# Mutating a nanobody against a B30.2/SPRY domain

The site presents a mixed chemical problem: aromatic and aliphatic side chains lie among acids and arginines, so a binder must cover nonpolar surface while accommodating charges of both signs. The target is a B30.2/SPRY domain-containing protein from Otomorpha, possibly a single domain of it, and the binder is a 120-residue nanobody (VHH). All structures and binding changes are computed, and none is confirmed by measurement.

Target sequence: MQHRTYWSFRGTSLYWHRYEAVHRLSSIPPNSSLRLNLCVSLWSDFCSFTLDPNTVEKYILLSEEGRVATYKRRSQKYPEHPERFEGHPQVLCRERVSGFCYWEVKWSGRIVNVAISYKEVPRKGRTDECGFGRNQQSWKLCCSQQGFSFWHDNSRTDIPIPPGSSSIVGVFVNHRAGRLAFYSVSGDTVTLLHRVKTTFSQPLYPGFWVGDRSSVKICVE

Starting nanobody: QVQLQESGGGLVQPGGSLRLSCAASGSLSSLNIVGWYRQDPGKGRELVALIFIDDYTLYAGSVKGRFTISRDNAKNTVYLEMSSLKPEDTAVYYCNALKFRSSRSVYEFWGQGTQVTVSS

Modelled complex:
């Protein structure tokens, strides 16, 4: 179901073109109720993510207009690019997280990792510095048929599988507040898997690691 | 479809306390942001407090330290605990919720409001 949002207070509609909204936010004091209302009304414009074909590792096929990443045993023919991952089967989204965002991904197959990362994560090699969740620049939820685990700075936290768990994962980021949370989504039930309080010093980008016989989709509806 | 129903409004003396409730007809755990807004006669609605899906909270400066927003997912209810009430807090209070299921889908729900009156 596609739903365009008018931000409405009984007889008042408030919505903004994306560029105008970003400019207005930068000029409004952070604690004003107008700024809070603008942040909420801009949510859908700042939380739309597509997979960046310049970053995608050669064994990952992008499809469905940059919403699906699928591991293929055959190398895909991507041009060389400085930002392309080489070594880890990983991809970043093109858009950064602005303010606060919630998005859902559907995974399938053996194993995927759902991540957020600073853009500066190194791209070339199989080292920990290049792998999501194995360094200080990135955080991930590892999703497999055996369960979930959270990773940051190569530290692993195992997560019990909630009853009725599905292959849909929710991700919440509040960049300003330094908050990250992962959820299991089953129908209308959203269950917390793991939450993090930290400081985000750089812009964050959604990313994925896609294992053999596995796929991930950024949900749009 | 989510329906929101406010309750707990009423008449209170300055310095008094009230607890507003917002009951959701669907699963509260799926709502990304739930908040309270208020509307003075002849003015637009203003944000009072928000609670996010990860339990992070934000408050308008005029109520910070006096109001507390919380939620109980088992009861599908969000609360606004109001203390040290002032005549300026007199307004109709509305519950609002946002539900995000994708990068392009945002659903917004409003309650019908509950009157809070702080008499001098």
């Amino acid at each position: 179901m596609q739903h365009r949002t008018y931000w409405s207070f009984r007889g008042t509609s408030l919505y903004w073109h994306r560029y105008e909204a970003v400019h207005r936010l930068s000029s409004i004091p952070p604690n004003s109720s107008l700024r809070l209302n603008l942040c909420v009304s801009l949510w859908s414009d700042f939380c739309s993510f597509t997979l960046d074909p310049n970053t995608v590792e050669k064994y990952i096929l992008l499809s469905e207009e940059g919403r699906v990443a699928t591991y293929k045993r055959r190398s895909q023919k991507y041009p060389e690019h400085p930002e392309r991952f080489e070594g880890h089967p990983q991809v970043l989204c093109r858009e950064r997280v602005s303010g606060f965002c919630y998005w859902e991904v559907k995974w399938s197959g053996r194993i995927v990792n759902v991540a957020i990362s600073y853009k500066e994560v190194p791209r070339k090699g199989r080292t920990d510095e290049c792998g999501f969740g194995r360094n200080q620049q990135s955080w991930k939820l590892c999703c497999s048929q055996q369960g979930f685990s959270f990773w940051h700075d190569n530290s692993r936290t195992d997560i019990p599988i909630p009853p009725g768990s599905s292959s849909i994962v929710g991700v919440f980021v509040n960049h300003r507040a330094g908050r990250l949370a992962f959820y299991s989504v089953s129908g209308d039930t959203v269950t917390l898997l793991h939450r993090v309080k930290t400081t985000f010093s750089q812009p964050l980008y959604p990313g994925f690691w896609v294992g053999d016989r596995s796929s991930v989709k950024i949900c749009v509806e | 479809q989510v329906q929101l129903q406010e309750s707990g409004g009423g008449l209170v003396q300055p310095g008094g306390s009230l607890r507003l409730s917002c009951a959701a007809s669907g699963s509260l755990s799926s709502l990304n942001i739930v908040g309270w807004y208020r509307q003075d006669p002849g003015k637009g609605r203003e944000l009072v407090a928000l609670i996010f899906i990860d339990d992070y909270t934000l408050y308008a400066g005029s109520v910070k330290g006096r109001f507390t927003i919380s939620r109980d997912n088992a009861k599908n209810t969000v609360y606004l605990e109001m203390s040290s009430l002032k005549p300026e807090d007199t307004a109709v209070y509305y519950c609002n919720a946002l539900k995000f299921r994708s990068s392009r889908s945002v659903y917004e729900f409003w309650g019908q409001g509950t009157q809070v009156t702080v008499s001098s």

Numbering is sequential along each chain and follows no antibody scheme. Residues belong to the binder unless marked as the target's. Each mutant is made from, and compared with, the best design so far, called the working design.

## 1. S29Y+I53V+Y56K+V106G

Ser29 in CDR1 hydrogen-bonds to the backbone of target Val190. In CDR2, Ile53 lies against target Phe172 and Tyr183, and Tyr56 against target Ala177 and Arg179. Val106 in CDR3 touches target Trp43. With S29Y+I53V+Y56K+V106G installed, the binder is predicted to prove far inferior. No reliable binding geometry emerges. Lost nonpolar surface and a lysine near target Arg179 are both possible causes.

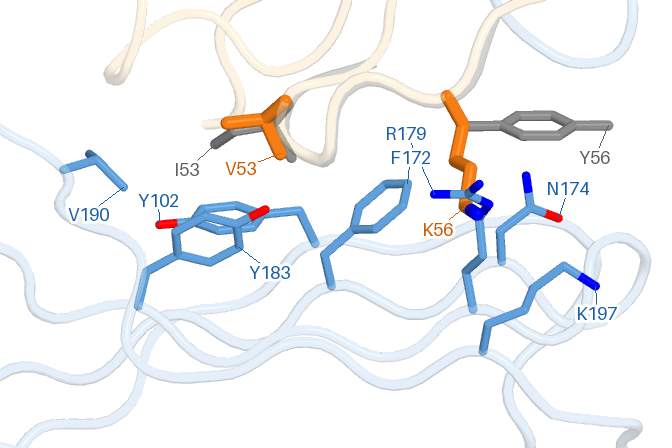
I53V+Y56K overlaid on the earlier pose near target Phe172, Arg179 and Tyr183, with old side chains gray, new ones orange and target residues blue. In every panel, a dashed line is a polar contact in that particular model; the text goes by what most predictions agree on, which may be fewer bonds.

## 2. L98P+R101Y

In CDR3, Leu98 has no persistent target contact, while Arg101 forms a salt bridge with target Glu104. Once L98P+R101Y is introduced, the binder is expected to become much weaker. Its placement is uncertain. Tyrosine cannot supply the charge, and proline may distort the base of the loop.

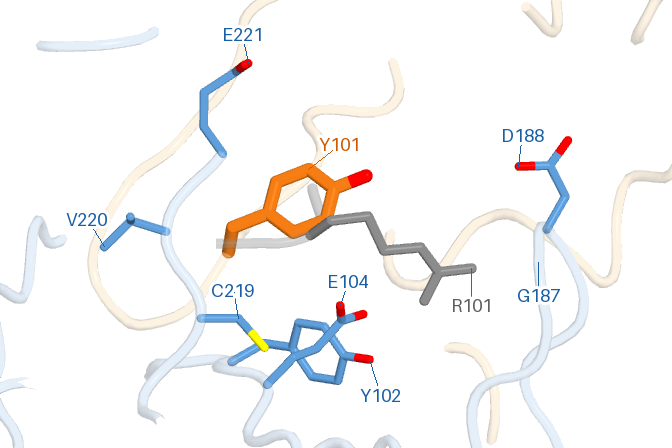
R101Y with target Tyr102, Glu104 and Asp188.

## 3. F52M+F100H+S102D+E108L

Phe52 in CDR2 meets target Phe100 and Phe172, and the binder's own Phe100 in CDR3 meets target Trp43 and Tyr102. Ser102 contacts target Val220 and Glu221, while Glu108 has no lasting partner. F52M+F100H+S102D+E108L likely gives a poorer binder than the working design, by prediction. The complex cannot be modelled with confidence. Replacing the phenyl rings or placing an acid near target Glu221 could be responsible.

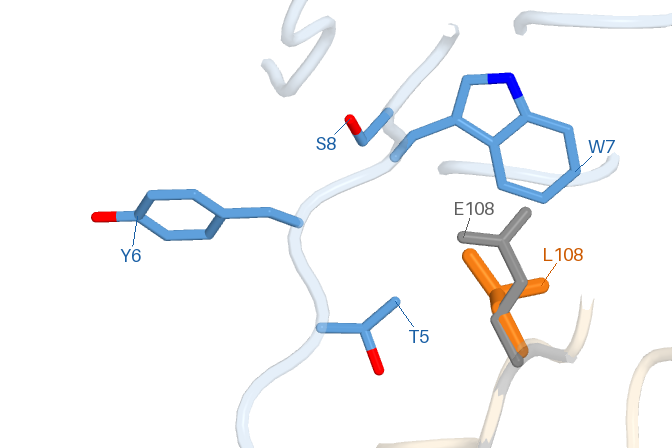
E108L overlaid on the earlier pose near target Thr5, Tyr6, Trp7 and Ser8.

## 4. F52Y+S102P

Phe52 rests on target Phe100 and Phe172, and Ser102 hydrogen-bonds to the backbone of target Glu221. The F52Y+S102P mutations severely compromise predicted affinity. No dependable pose results. The added hydroxyl may suit the aromatic patch poorly, or proline, which cannot donate a hydrogen bond, may disrupt CDR3.

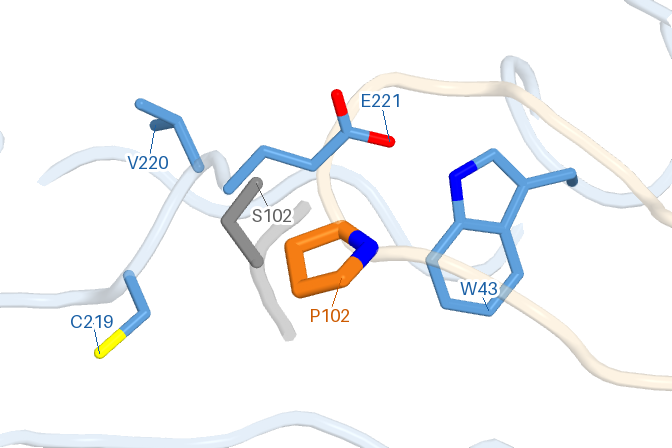
S102P with target Cys219, Val220 and Glu221.

## 5. N32I+V106P

Asn32 in CDR1 touches target Tyr102, and Val106 touches target Trp43. Following N32I+V106P, the modelled complex is far more stable, and this mutant becomes the working design. Ile32 reaches both target rings, while Pro106 stays against target Trp43. The pose shifts: Phe100 leaves target Trp43 and gains target Trp103 and Glu104, and framework Leu47 meets target Ser33. Isoleucine plausibly suits the aromatic surface better than an amide, and proline may stiffen CDR3, but their contributions are not separated.

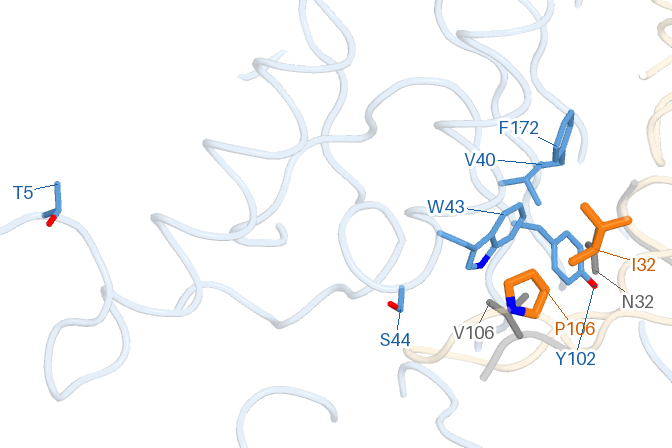
N32I+V106P with target Val40, Trp43 and Tyr102.

## 6. S103G

Ser103 in CDR3 lies against target Ser48. S103G seems to enhance predicted affinity and is carried forward. Gly103 only grazes target Cys219 and Val220, but neighboring Ser102 gains contact with target Cys219 and a backbone-to-backbone hydrogen bond with target Glu221. Glycine's flexibility probably lets the loop settle against the target's C-terminus.

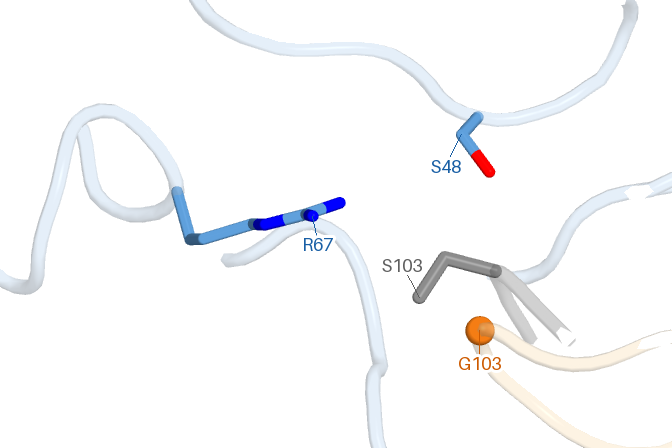
S103G with target Ser48 and Arg67.

## 7. D55G

Asp55 in CDR2 forms a salt bridge with target Arg195. With D55G installed, the binder is predicted to prove about equivalent, and the working design is unchanged. Gly55 merely brushes target Arg179, while Ser30 gains contact with target Asp188. The lost ion pair apparently contributes little.

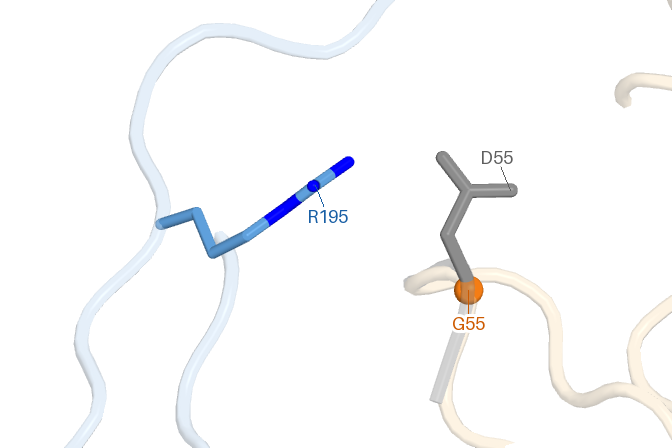
D55G with target Arg195.

## 8. D55A

Alanine now replaces the same aspartate, the partner of target Arg195. Once D55A is introduced, the modelled binder becomes neither appreciably tighter nor weaker, so Asp55 stays. Ala55 skims target Arg179 and Arg195. The agreement with glycine suggests a dispensable salt bridge, perhaps because water competes for its charges.

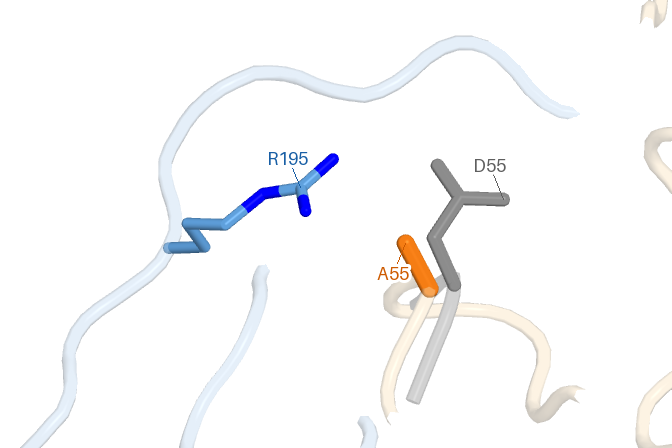
D55A with target Arg195.

## 9. L50F+L58V+S102R+S105R

In CDR2, Leu50 touches target Leu36 and Leu58 has no regular partner. In CDR3, Ser102 lies along target Cys219 to Glu221, and Ser105 grazes target Trp43 and Ser44. L50F+L58V+S102R+S105R is predicted to give a better binder, which becomes the working design.

Phe50 keeps target Leu36, and Val58 reaches target Asn31. Arg102 adds a salt bridge with target Glu104 while retaining the backbone bond to target Glu221. Arg105 rests against target Ser41 and hydrogen-bonds to its backbone. Ile32 also gains target Phe100, and Ile33 gains target Leu36. The arginines' reach probably helps, though this mutant isolates no single mutation.

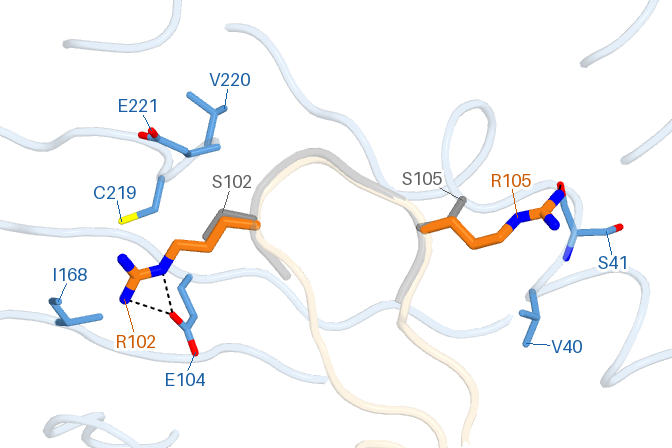
S102R+S105R with target Ser41, Glu104 and Glu221.

## 10. D54N+F100M

Asp54 in CDR2 touches target Phe172, forms a salt bridge with target Arg179, and hydrogen-bonds through its backbone to target Arg179, Tyr183 and Arg195. Phe100 lies against target Tyr102, Trp103 and Glu104. The D54N+F100M mutations greatly compromise computed affinity. The binder finds no well-defined position. Losing either the charge or the flat ring could account for this.

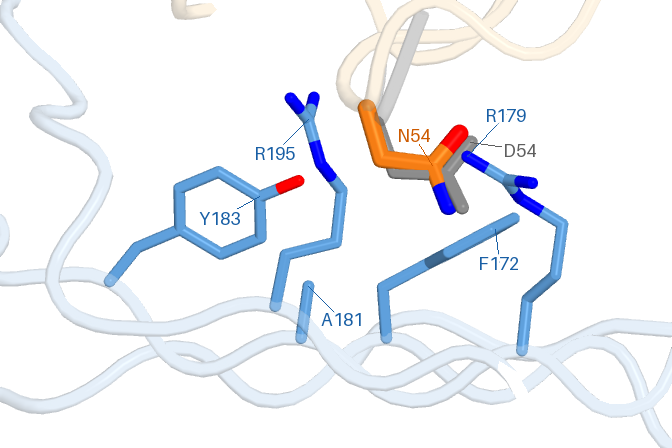
D54N overlaid on the earlier pose near target Arg179, Tyr183 and Arg195.

## 11. S30V+D54A

Ser30 in CDR1 hydrogen-bonds to target Asp188, and Asp54 pairs with target Arg179. Following S30V+D54A, the complex is predicted to be far less stable. Val30 touches target Tyr102 and Val190, but Ser27 loses target Asp188, and Ser29 loses its hydrogen bond to target Val190. Ala54 no longer engages target Arg179. Polar anchoring thus appears to suffer in both loops.

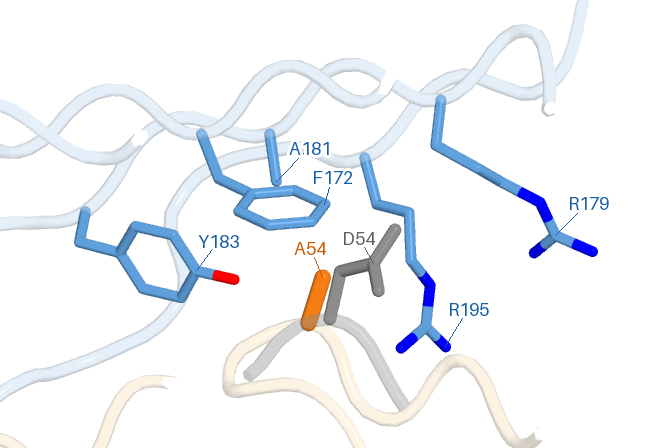
D54A with target Phe172, Arg179, Tyr183 and Arg195.

## 12. F100Y

Phe100 sits against target Tyr102, Trp103 and Glu104. F100Y seems to diminish predicted affinity sharply. No trustworthy pose is obtained, so contacts cannot explain the result. Since only a hydroxyl is added, the site may lack room or a hydrogen-bonding partner for it.

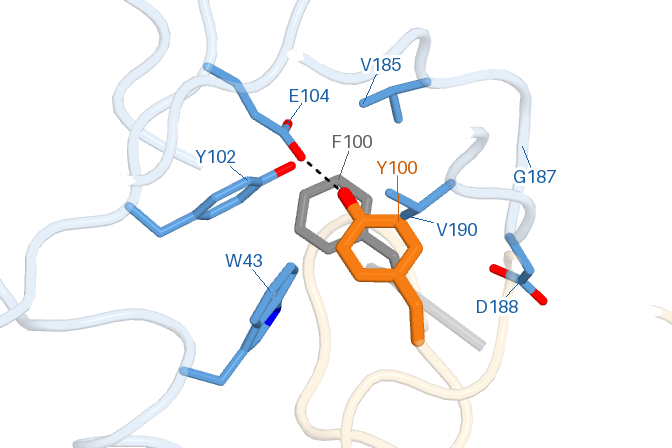
F100Y with target Trp43, Tyr102 and Glu104.

## 13. R102G

Arg102 pairs with target Glu104, touches target Cys219 and Val220, and bonds to the backbone of target Glu221. With R102G installed, the binder is expected to prove inferior. Gly102 keeps only glancing contact with the target's C-terminus, while Ile32 loses target Phe100 and Ile33 loses target Leu36. Arginine probably contributes both charge and packing, although glycine may also loosen the loop.

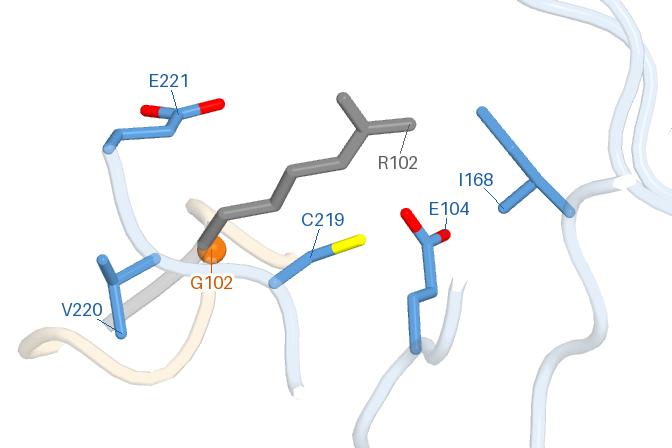
R102G with target Glu104, Cys219, Val220 and Glu221.

## 14. D55G+F100L+G103S+R105G

Asp55 pairs with target Arg195, Phe100 contacts target Tyr102 to Glu104, Gly103 skims target Ser48, Cys219 and Val220, and Arg105 holds target Ser41. Once D55G+F100L+G103S+R105G is introduced, the modelled binder becomes much weaker. The pose moves, Leu100 only brushes target Trp43 and Tyr102, and the other new residues make no sustained contact. Ile32, Ile33 and Ile53 also lose packing. Because D55G alone is about neutral in an earlier design, the CDR3 mutations are the likelier cause.

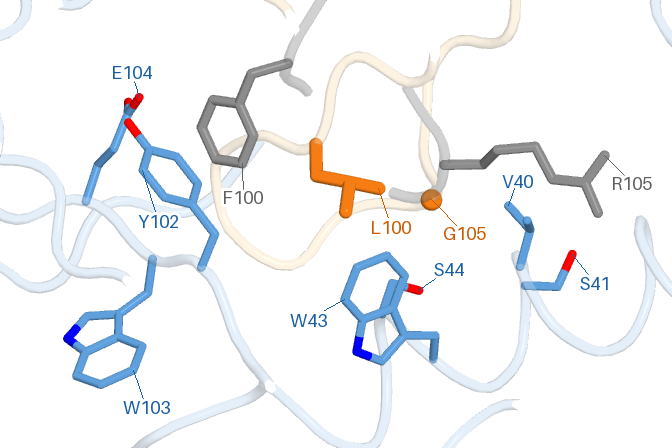
F100L+R105G with target Ser41, Trp43, Tyr102 and Glu104.

## 15. D55K+R102I

Asp55 and Arg102 form salt bridges with target Arg195 and Glu104, respectively. D55K+R102I likely gives a far poorer binder than the working design, as computed. Its orientation remains unresolved. Isoleucine cannot pair with glutamate, and lysine may be repelled by the target's arginines, a penalty that glycine and alanine at position 55 would escape.

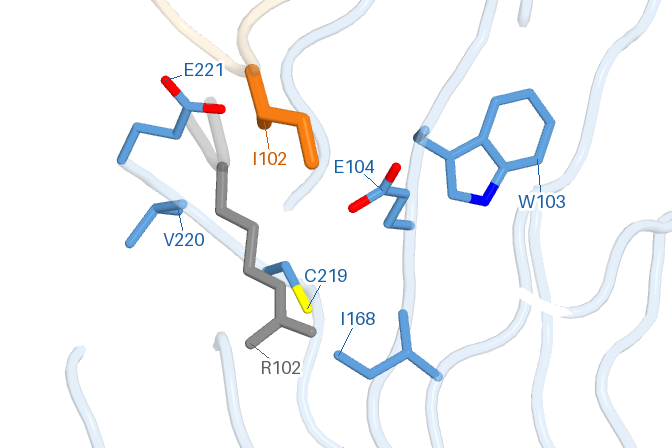
R102I with target Glu104, Cys219, Val220 and Glu221.

## 16. V58L+R102S+G103S+R105S

Val58 touches target Asn31, Arg102 pairs with target Glu104, Gly103 lies lightly by the target's C-terminus, and Arg105 bonds to target Ser41. The V58L+R102S+G103S+R105S mutations, all returns to starting residues, heavily compromise predicted affinity. The pose shifts. Ser102 touches target Val220 and Glu221 without the salt bridge or backbone bond, Leu58 and Ser103 make only faint contacts, and Ser105 disengages. Phe50 remains, so it apparently cannot sustain the earlier gains by itself.

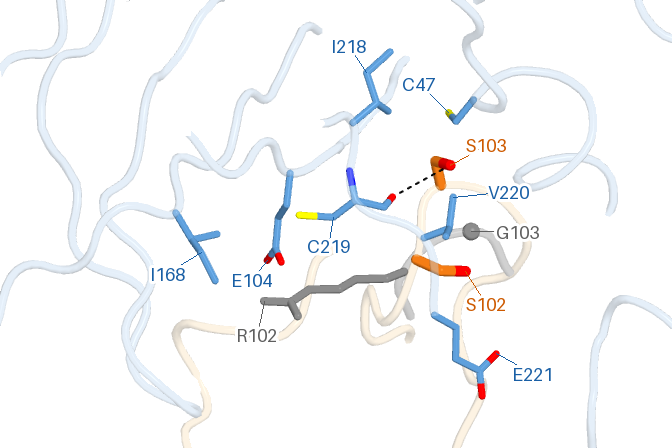
R102S+G103S with target Glu104, Cys219, Val220 and Glu221.

## 17. D54A

Asp54, the salt-bridge partner of target Arg179, is here mutated alone. Following D54A, the computed complex is far less stable. Ala54 retains target Phe172 and its backbone hydrogen bonds to target Tyr183 and Arg195, but loses target Arg179 entirely. Ile32 also loses target Phe100. The carboxylate therefore appears essential, and its removal could suffice to explain mutant 11.

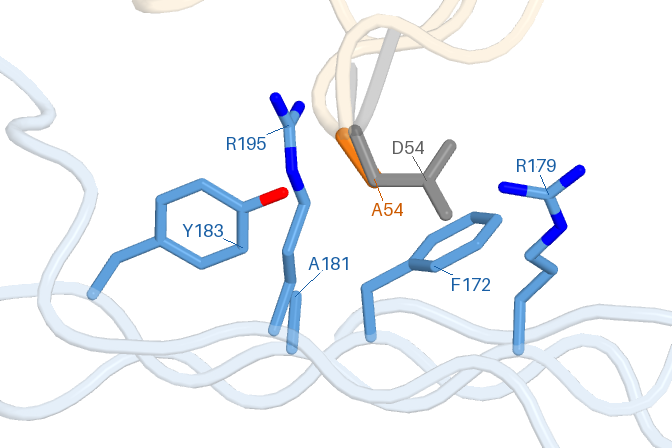
D54A with target Phe172, Arg179, Tyr183 and Arg195.

## The resulting design

The best design is mutant 9, which carries N32I+L50F+L58V+S102R+S103G+S105R+V106P relative to the start. It is predicted to bind far better than the starting nanobody, with a confidently modelled interface.

Final sequence: QVQLQESGGGLVQPGGSLRLSCAASGSLSSLIIVGWYRQDPGKGRELVAFIFIDDYTVYAGSVKGRFTISRDNAKNTVYLEMSSLKPEDTAVYYCNALKFRRGRRPYEFWGQGTQVTVSS

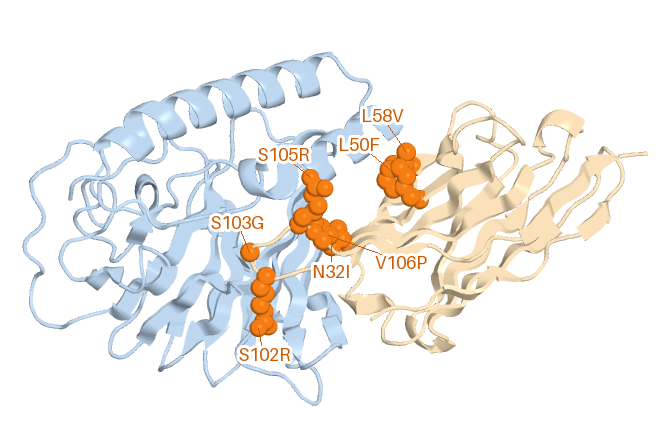
The whole complex, with the target pale blue, the binder pale orange and side chains that differ from the start as orange spheres.

## What the target asks of a binder

The predictions favor nonpolar side chains over the target's aromatic surface. Ile32 and Pro106, beneficial as a pair, cover target Trp43, while Phe52 and Ile53 cover target Phe172. Position 100 favors phenylalanine against target Tyr102 to Glu104: even tyrosine is strongly disfavored, and every mutant with histidine, methionine or leucine there also fares worse, though alongside other mutations.

Charge matters selectively. The predictions favor aspartate at 54 facing target Arg179 and arginine at 102 facing target Glu104, whereas Asp55 can give way to glycine or alanine. Glycine is preferred to serine at 103, apparently helping CDR3 bond to the backbone of target Glu221. Arg105, Phe50, Val58 and the CDR1 serines near target Asp188 and Val190 are supported only by combined mutations.

The changes most clearly to avoid are removing the acid at 54, adding a hydroxyl to the ring at 100 and stripping the side chain at 102. With less certainty, the predictions also argue against lysine near target Arg179 and Arg195.